Biochemist: The target is 5-carboxymethyl-2-hydroxymuconate isomerase from an Actinomycetes bacterium, and the binder is a nanobody, numbered sequentially rather than by an antibody scheme.

Target: MPHLTLEYTTNLVDFDVASALRRINQTVIDSGLFDEGDVKSRAVPLKEFLVGIKSEGRTFLHLTVAMSARGQGPESDMAKALGEVLVEALGSRRSYCTQACVEIVHVNTSTYVKRVLDRANV

Starting nanobody: EVQLVESGGGLVQAGGSLRLSCAASGSISNVFVMGWYRQAPGKQRVVVASIFANGGIYYSNSVKGRFTISRDNAKNTVYLQMNSLKPEDTAVYYCWLFQIGVGKYWGQGTQVTVSS

Where is the site?

Structural biologist: It is largely helical, spanning target residues Gln26 to Leu33 and Arg70 to Glu88. All structures and binding changes here are computed, not measured in a laboratory.

Biochemist: The first step is Trp96→Gln in CDR3, where the tryptophan rests against the target's Asp30, Ser31 and Gly32. Does it disrupt association?

Structural biologist: No, predicted association is promoted, and the substitution is kept. Gln96 only grazes Asp30, while the binder's framework Val47 now meets Gly32. Removing the bulky ring may let that target loop settle closer.

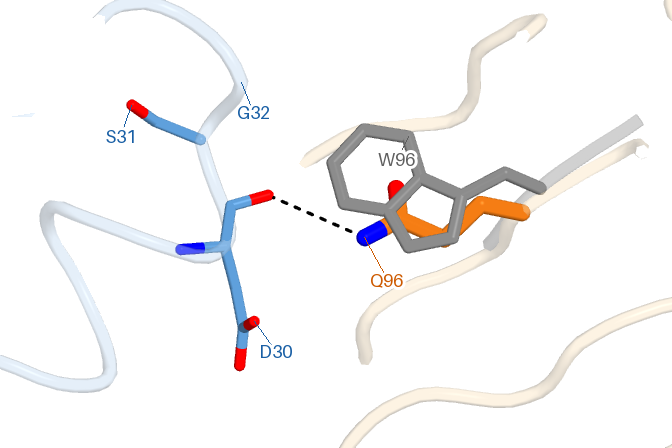
Trp96→Gln, with the old side chain gray, the new one orange, and target Asp30, Ser31 and Gly32 blue. Only one of the repeated predictions is pictured each time, with dashes for its possible hydrogen bonds; a bond that most other predictions lack is treated as absent in the text.

Biochemist: In CDR2, Asn54 lies against target Asp77, hydrogen-bonding to it through backbone and side chain. What's Asn54→Gly likely to do to binding?

Structural biologist: Likely enhance it, by the prediction, so glycine carries forward. Only the backbone bond remains, which suggests that asparagine's side chain fits awkwardly despite its hydrogen bond.

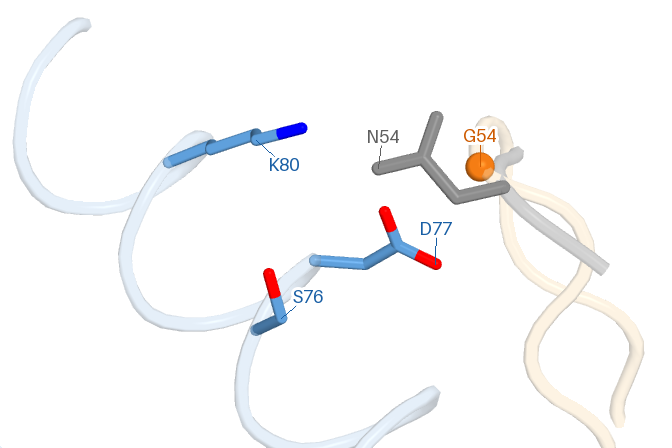
Asn54→Gly beside target Ser76, Asp77 and Lys80.

Biochemist: Val33 in CDR1 just brushes target Asp30 and Ser31. What is the net effect of Val33→Ile on the best design so far?

Structural biologist: A large net loss in predicted binding, so valine stays. The variant has no reliable placement on the target. Perhaps even one extra carbon is too much here.

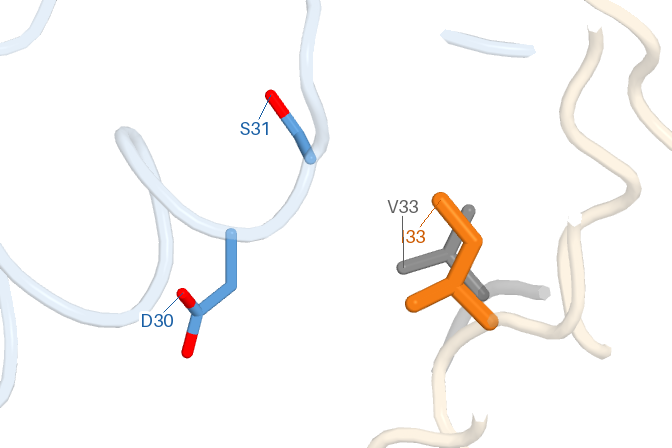
Val33→Ile near target Asp30 and Ser31.

Biochemist: Gly56 in CDR2 scarcely reaches target Gly73, Pro74 and Asp77. How does binding shift, if at all, with Gly56→Ser?

Structural biologist: It shifts upward in the prediction, and serine is adopted. It nestles against Gly73 and Pro74 and hydrogen-bonds to Asp77 and the Gly73 backbone, probably anchoring CDR2 to that helix. Elsewhere, binder Phe98 picks up target Gln26, while binder Phe32 leaves Asp77.

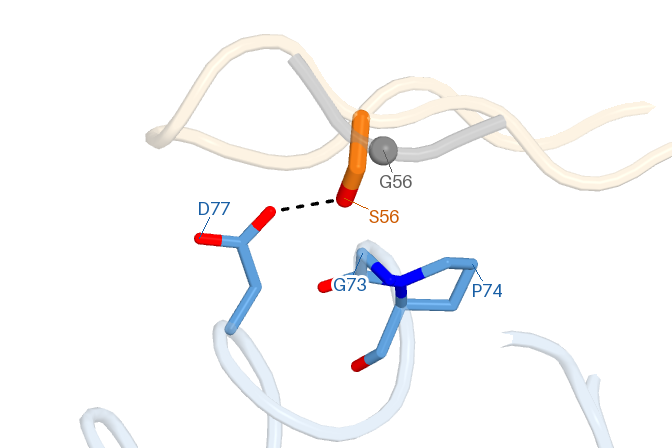
Gly56→Ser with target Gly73, Pro74 and Asp77.

Biochemist: Does Val33→Leu, at that light CDR1 contact with target Asp30 and Ser31, disrupt association?

Structural biologist: Yes, predicted association is severely disrupted, with no dependable bound arrangement, so valine remains. Moving the branch point doesn't help, which points to size as the problem.

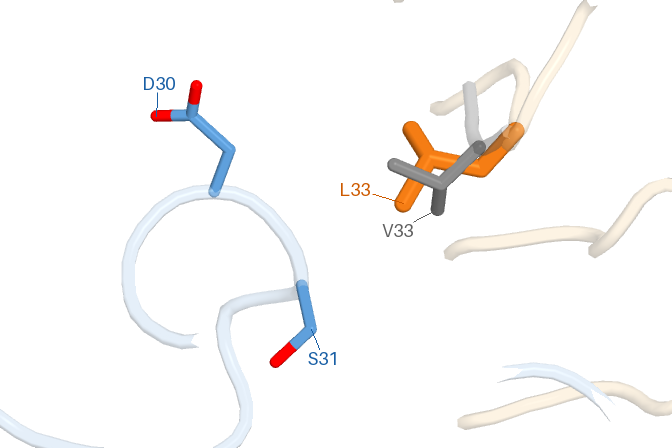
Val33→Leu near target Asp30 and Ser31.

Biochemist: Ala53 in CDR2 has no consistent contact with the target. What's Ala53→Arg likely to do?

Structural biologist: It is expected to enhance binding, and it joins the best design so far. Arg53 forms a salt bridge with target Glu84, so its reach probably helps. Binder Asn30 loses its hydrogen bond to Glu84, binder Gln96 gains one to target Asp30, and the backbone bond to target Asp77 passes from binder Gly54 to Ser56.

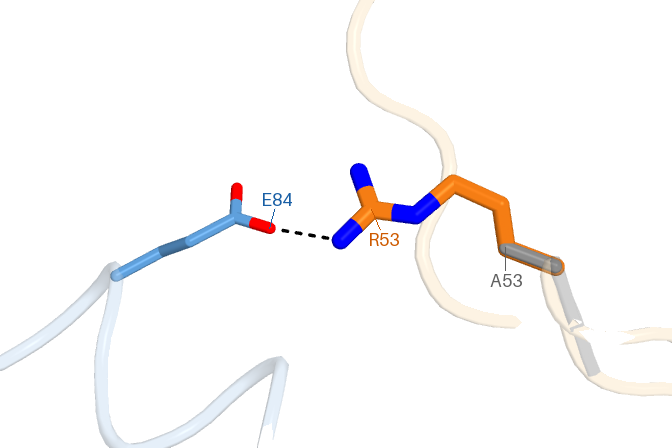
Ala53→Arg with target Glu84.

Biochemist: That leaves binder Gly54 hardly touching target Asp77. What is the net effect of Gly54→Ser?

Structural biologist: A net gain in computed binding, also kept. Ser54 bonds to Asp77 through both backbone and side chain, so it may offer asparagine's bonding in a size that fits better. Binder Asn30 and Phe32 regain target Glu84 and Asp77 respectively, while the bonds that binder Ser56 and Gln96 gained in the previous step disappear.

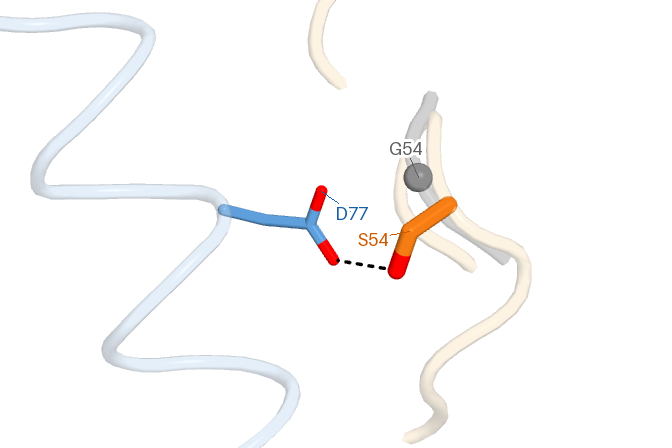
Gly54→Ser with target Asp77.

Biochemist: Phe52 in CDR2 sits against target Ser31, Leu33, Pro74 and Asp77. Can you tell me how binding shifts with Phe52→Lys?

Structural biologist: Predicted binding shifts sharply downward, and no convincing complex emerges. Phenylalanine stays. Its ring spans both stretches of the site, and a flexible, charged chain presumably cannot replace that nonpolar surface.

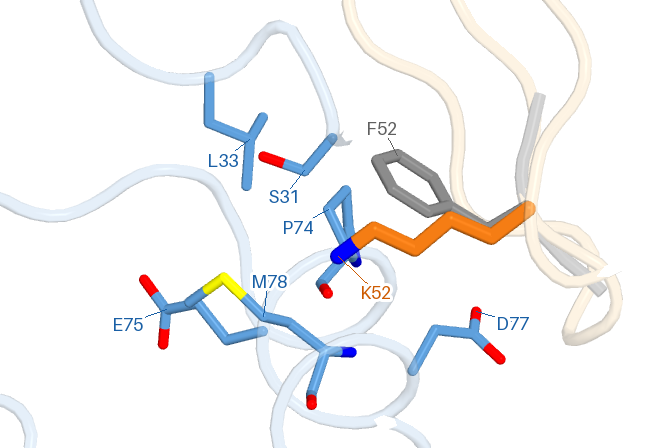
Phe52→Lys laid onto the earlier design's pose, with target residues including Ser31, Leu33, Pro74 and Asp77.

Biochemist: Binder Ser56 touches target Pro74 and hydrogen-bonds to Gly73 and Asp77. Does Ser56→Asp disrupt association?

Structural biologist: Yes, modelled association is badly disrupted, leaving the nanobody's position uncertain, and the substitution is dropped. Aspartate lacks serine's hydroxyl donor and would probably repel Asp77.

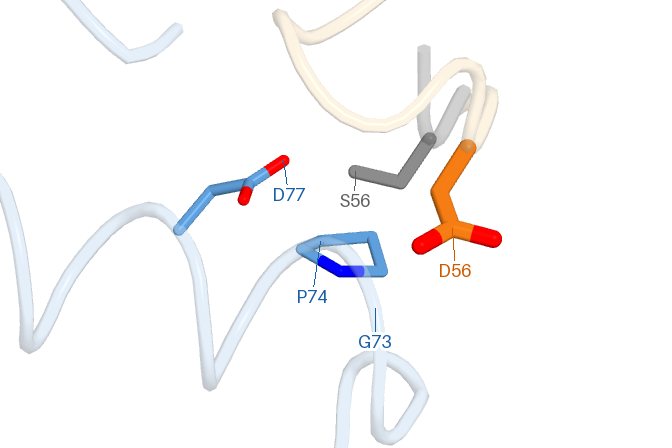
Ser56→Asp with target Gly73, Pro74 and Asp77.

Biochemist: Starting from those same serine contacts, what's the reversal, Ser56→Gly, likely to do?

Structural biologist: Likely diminish binding greatly, according to the prediction, so serine is retained. Glycine only skims those residues, and a backbone bond from binder Gly101 to target Glu88 also goes. That supports the hydroxyl's role as an anchor.

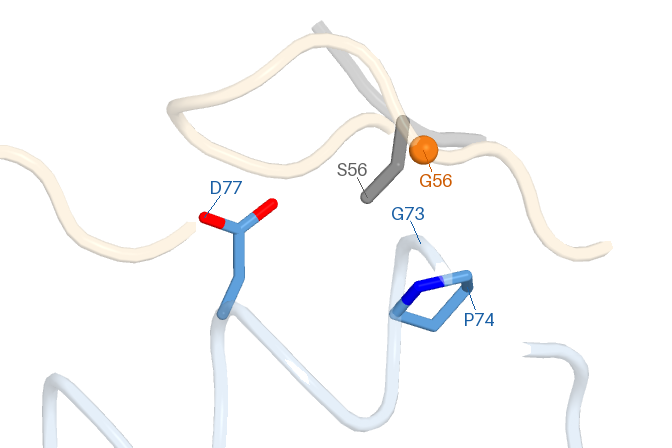
Ser56→Gly with target Gly73, Pro74 and Asp77.

Biochemist: Ile100 in CDR3 leans on target Ala81 and Glu84. What is the net effect of Ile100→Lys?

Structural biologist: A large net loss in predicted binding, so isoleucine stays. Lysine still lies against Glu84 and forms salt bridges with it and target Glu88, but gives up Ala81. Binder Phe32 also loses target Thr27 and Met78, and binder Asn30 its bond to Glu84. Charge pairing apparently cannot repay the lost packing.

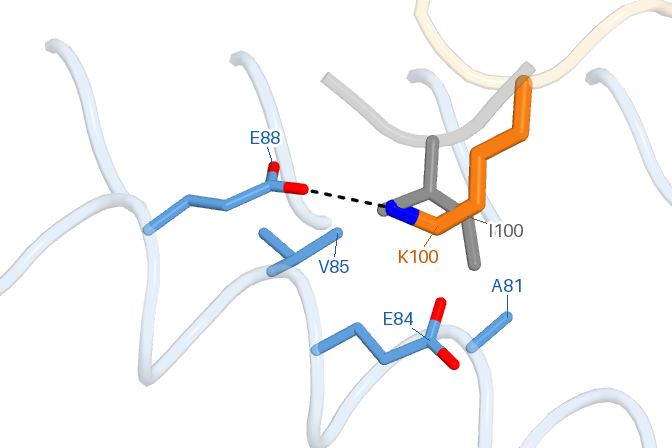
Ile100→Lys with target Ala81, Glu84, Val85 and Glu88.

Biochemist: How does binding shift, if at all, with Ile100→Leu at that same Ala81 and Glu84 patch?

Structural biologist: It doesn't shift appreciably in the prediction, and the best design so far stands. Leucine keeps both contacts, though binder Gly101 loses its backbone bond to target Glu88. Nonpolar character seems to matter more than exact shape.

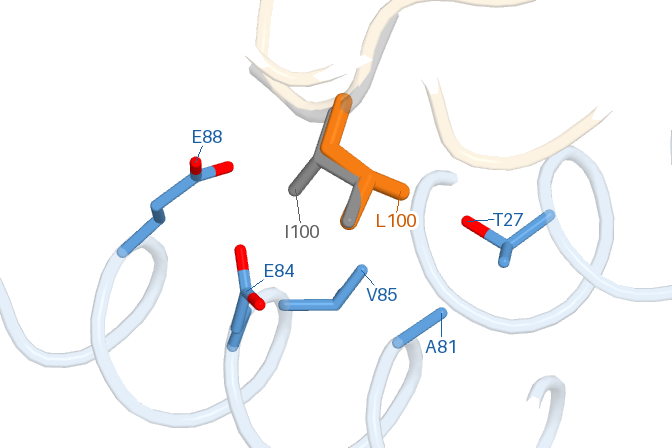
Ile100→Leu with target Thr27, Ala81, Glu84, Val85 and Glu88.

Biochemist: Binder Val33 still lightly touches target Asp30 and Ser31. Does Val33→His disrupt association?

Structural biologist: Yes, predicted association suffers heavily, with no trustworthy pose, so valine is kept. Polar or not, each larger residue tried fares poorly. Valine's slight contacts don't explain that, but extra bulk might crowd the target or distort the binder's loops.

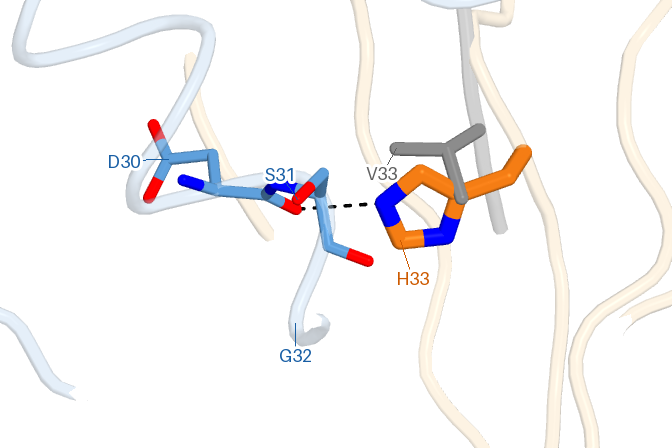
Val33→His near target Asp30, Ser31 and Gly32.

Biochemist: Ile57 in CDR2 grazes target Pro74. What's Ile57→Val likely to do?

Structural biologist: Likely nothing to computed binding, so it isn't adopted. Valine grazes Pro74 too, suggesting a peripheral position. Binder Gln96 merely moves its hydrogen bond from the backbone of target Asp30 to the side chain.

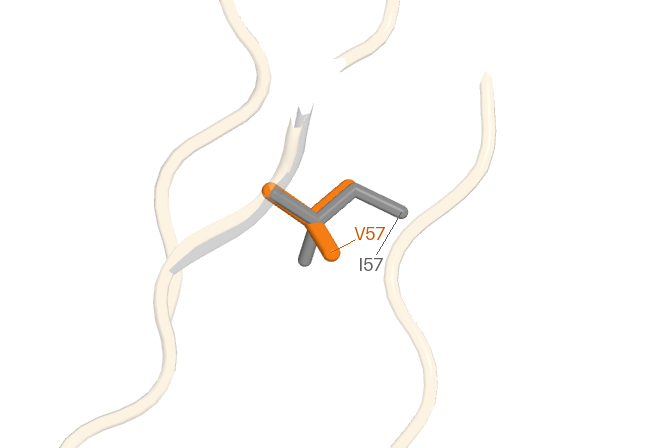
Ile57→Val, with no target residue close enough to be drawn.

Biochemist: Binder Arg53 has its salt bridge to target Glu84. What is the net effect of Arg53→Phe?

Structural biologist: Essentially no net effect is predicted, and arginine stays. Phenylalanine lies against target Asp77 and Lys80 instead, while binder Ser54 loses its backbone bond to Asp77. Packing may be able to stand in for the salt bridge.

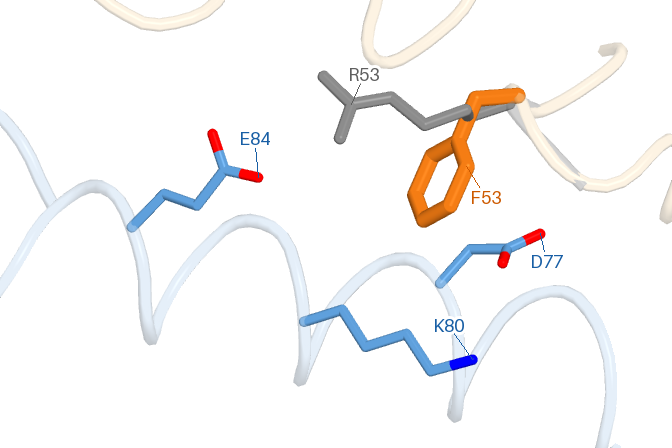
Arg53→Phe with target Asp77, Lys80 and Glu84.

Biochemist: Ser50 in CDR2 hydrogen-bonds to the backbone of target Ser31. Could you tell me how binding shifts with Ser50→Arg?

Structural biologist: Modelled binding shifts far downward, so serine remains. The variant cannot be placed with confidence. Arginine is probably too long for a spot so near the target's backbone.

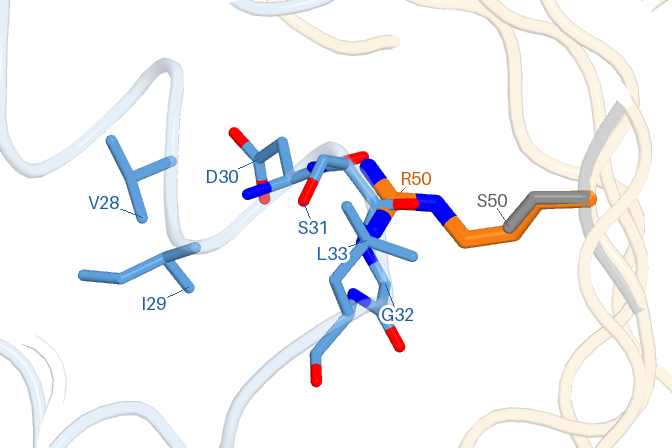
Ser50→Arg laid onto the earlier design's pose, with target Val28 through Leu33.

Biochemist: Phe98 in CDR3 covers target Gln26, Thr27 and Asp30. Does Phe98→Leu disrupt association?

Structural biologist: Yes, predicted association is strongly disrupted, and phenylalanine is retained. Leucine reaches only Asp30, so the ring's breadth seems necessary to cover this helix.

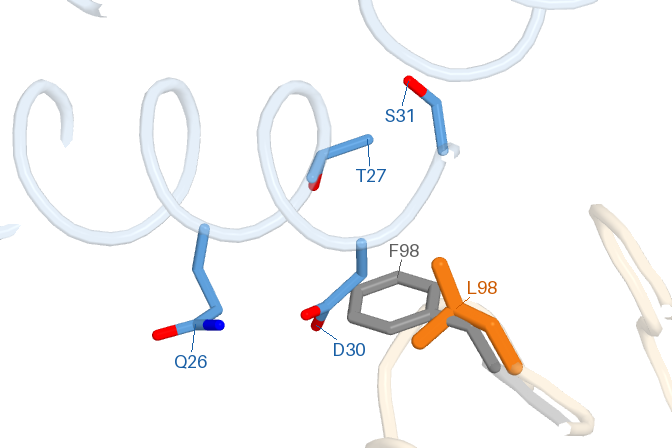
Phe98→Leu with target Gln26, Thr27, Asp30 and Ser31.

Biochemist: Which design is best overall?

Structural biologist: The one carrying Ala53→Arg, Asn54→Ser (by way of glycine), Gly56→Ser and Trp96→Gln. It is predicted to bind far better than the starting nanobody, with a confidently modelled interface.

Its sequence: EVQLVESGGGLVQAGGSLRLSCAASGSISNVFVMGWYRQAPGKQRVVVASIFRSGSIYYSNSVKGRFTISRDNAKNTVYLQMNSLKPEDTAVYYCQLFQIGVGKYWGQGTQVTVSS

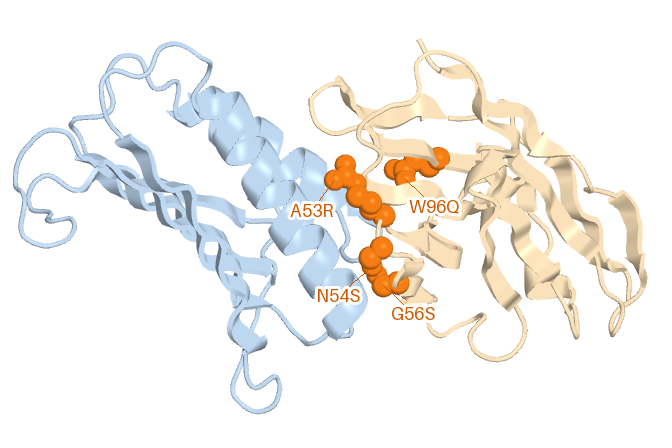
The whole final complex, with the target pale blue, the binder pale orange, and side chains that differ from the start as orange spheres.

Biochemist: So what does this target want from a binder?

Structural biologist: The predictions favor nonpolar packing flanked by small hydrogen-bonding side chains. For packing, they favor aromatic rings at binder position 52, over target Leu33 and Pro74, and at 98, over target Gln26, Thr27 and Asp30, with isoleucine or leucine at 100 against target Ala81. For hydrogen bonds, they favor serines at 54 and 56 around target Asp77, and at 50 beside target Ser31.

Binder position 53 accepts arginine or phenylalanine, 57 accepts isoleucine or valine, and 96 does better with glutamine than tryptophan. The binder's Phe32 and Tyr58 add packing, and its Lys104 pairs with target Asp30, though no substitution tests them.

The predictions disfavor enlarging binder Val33, shrinking Phe98, stripping the hydroxyl from 56, and the charged residues tried at 50, 52, 56 and 100. Although the site is acidic, trading a nonpolar contact for a positive charge is expected to weaken binding.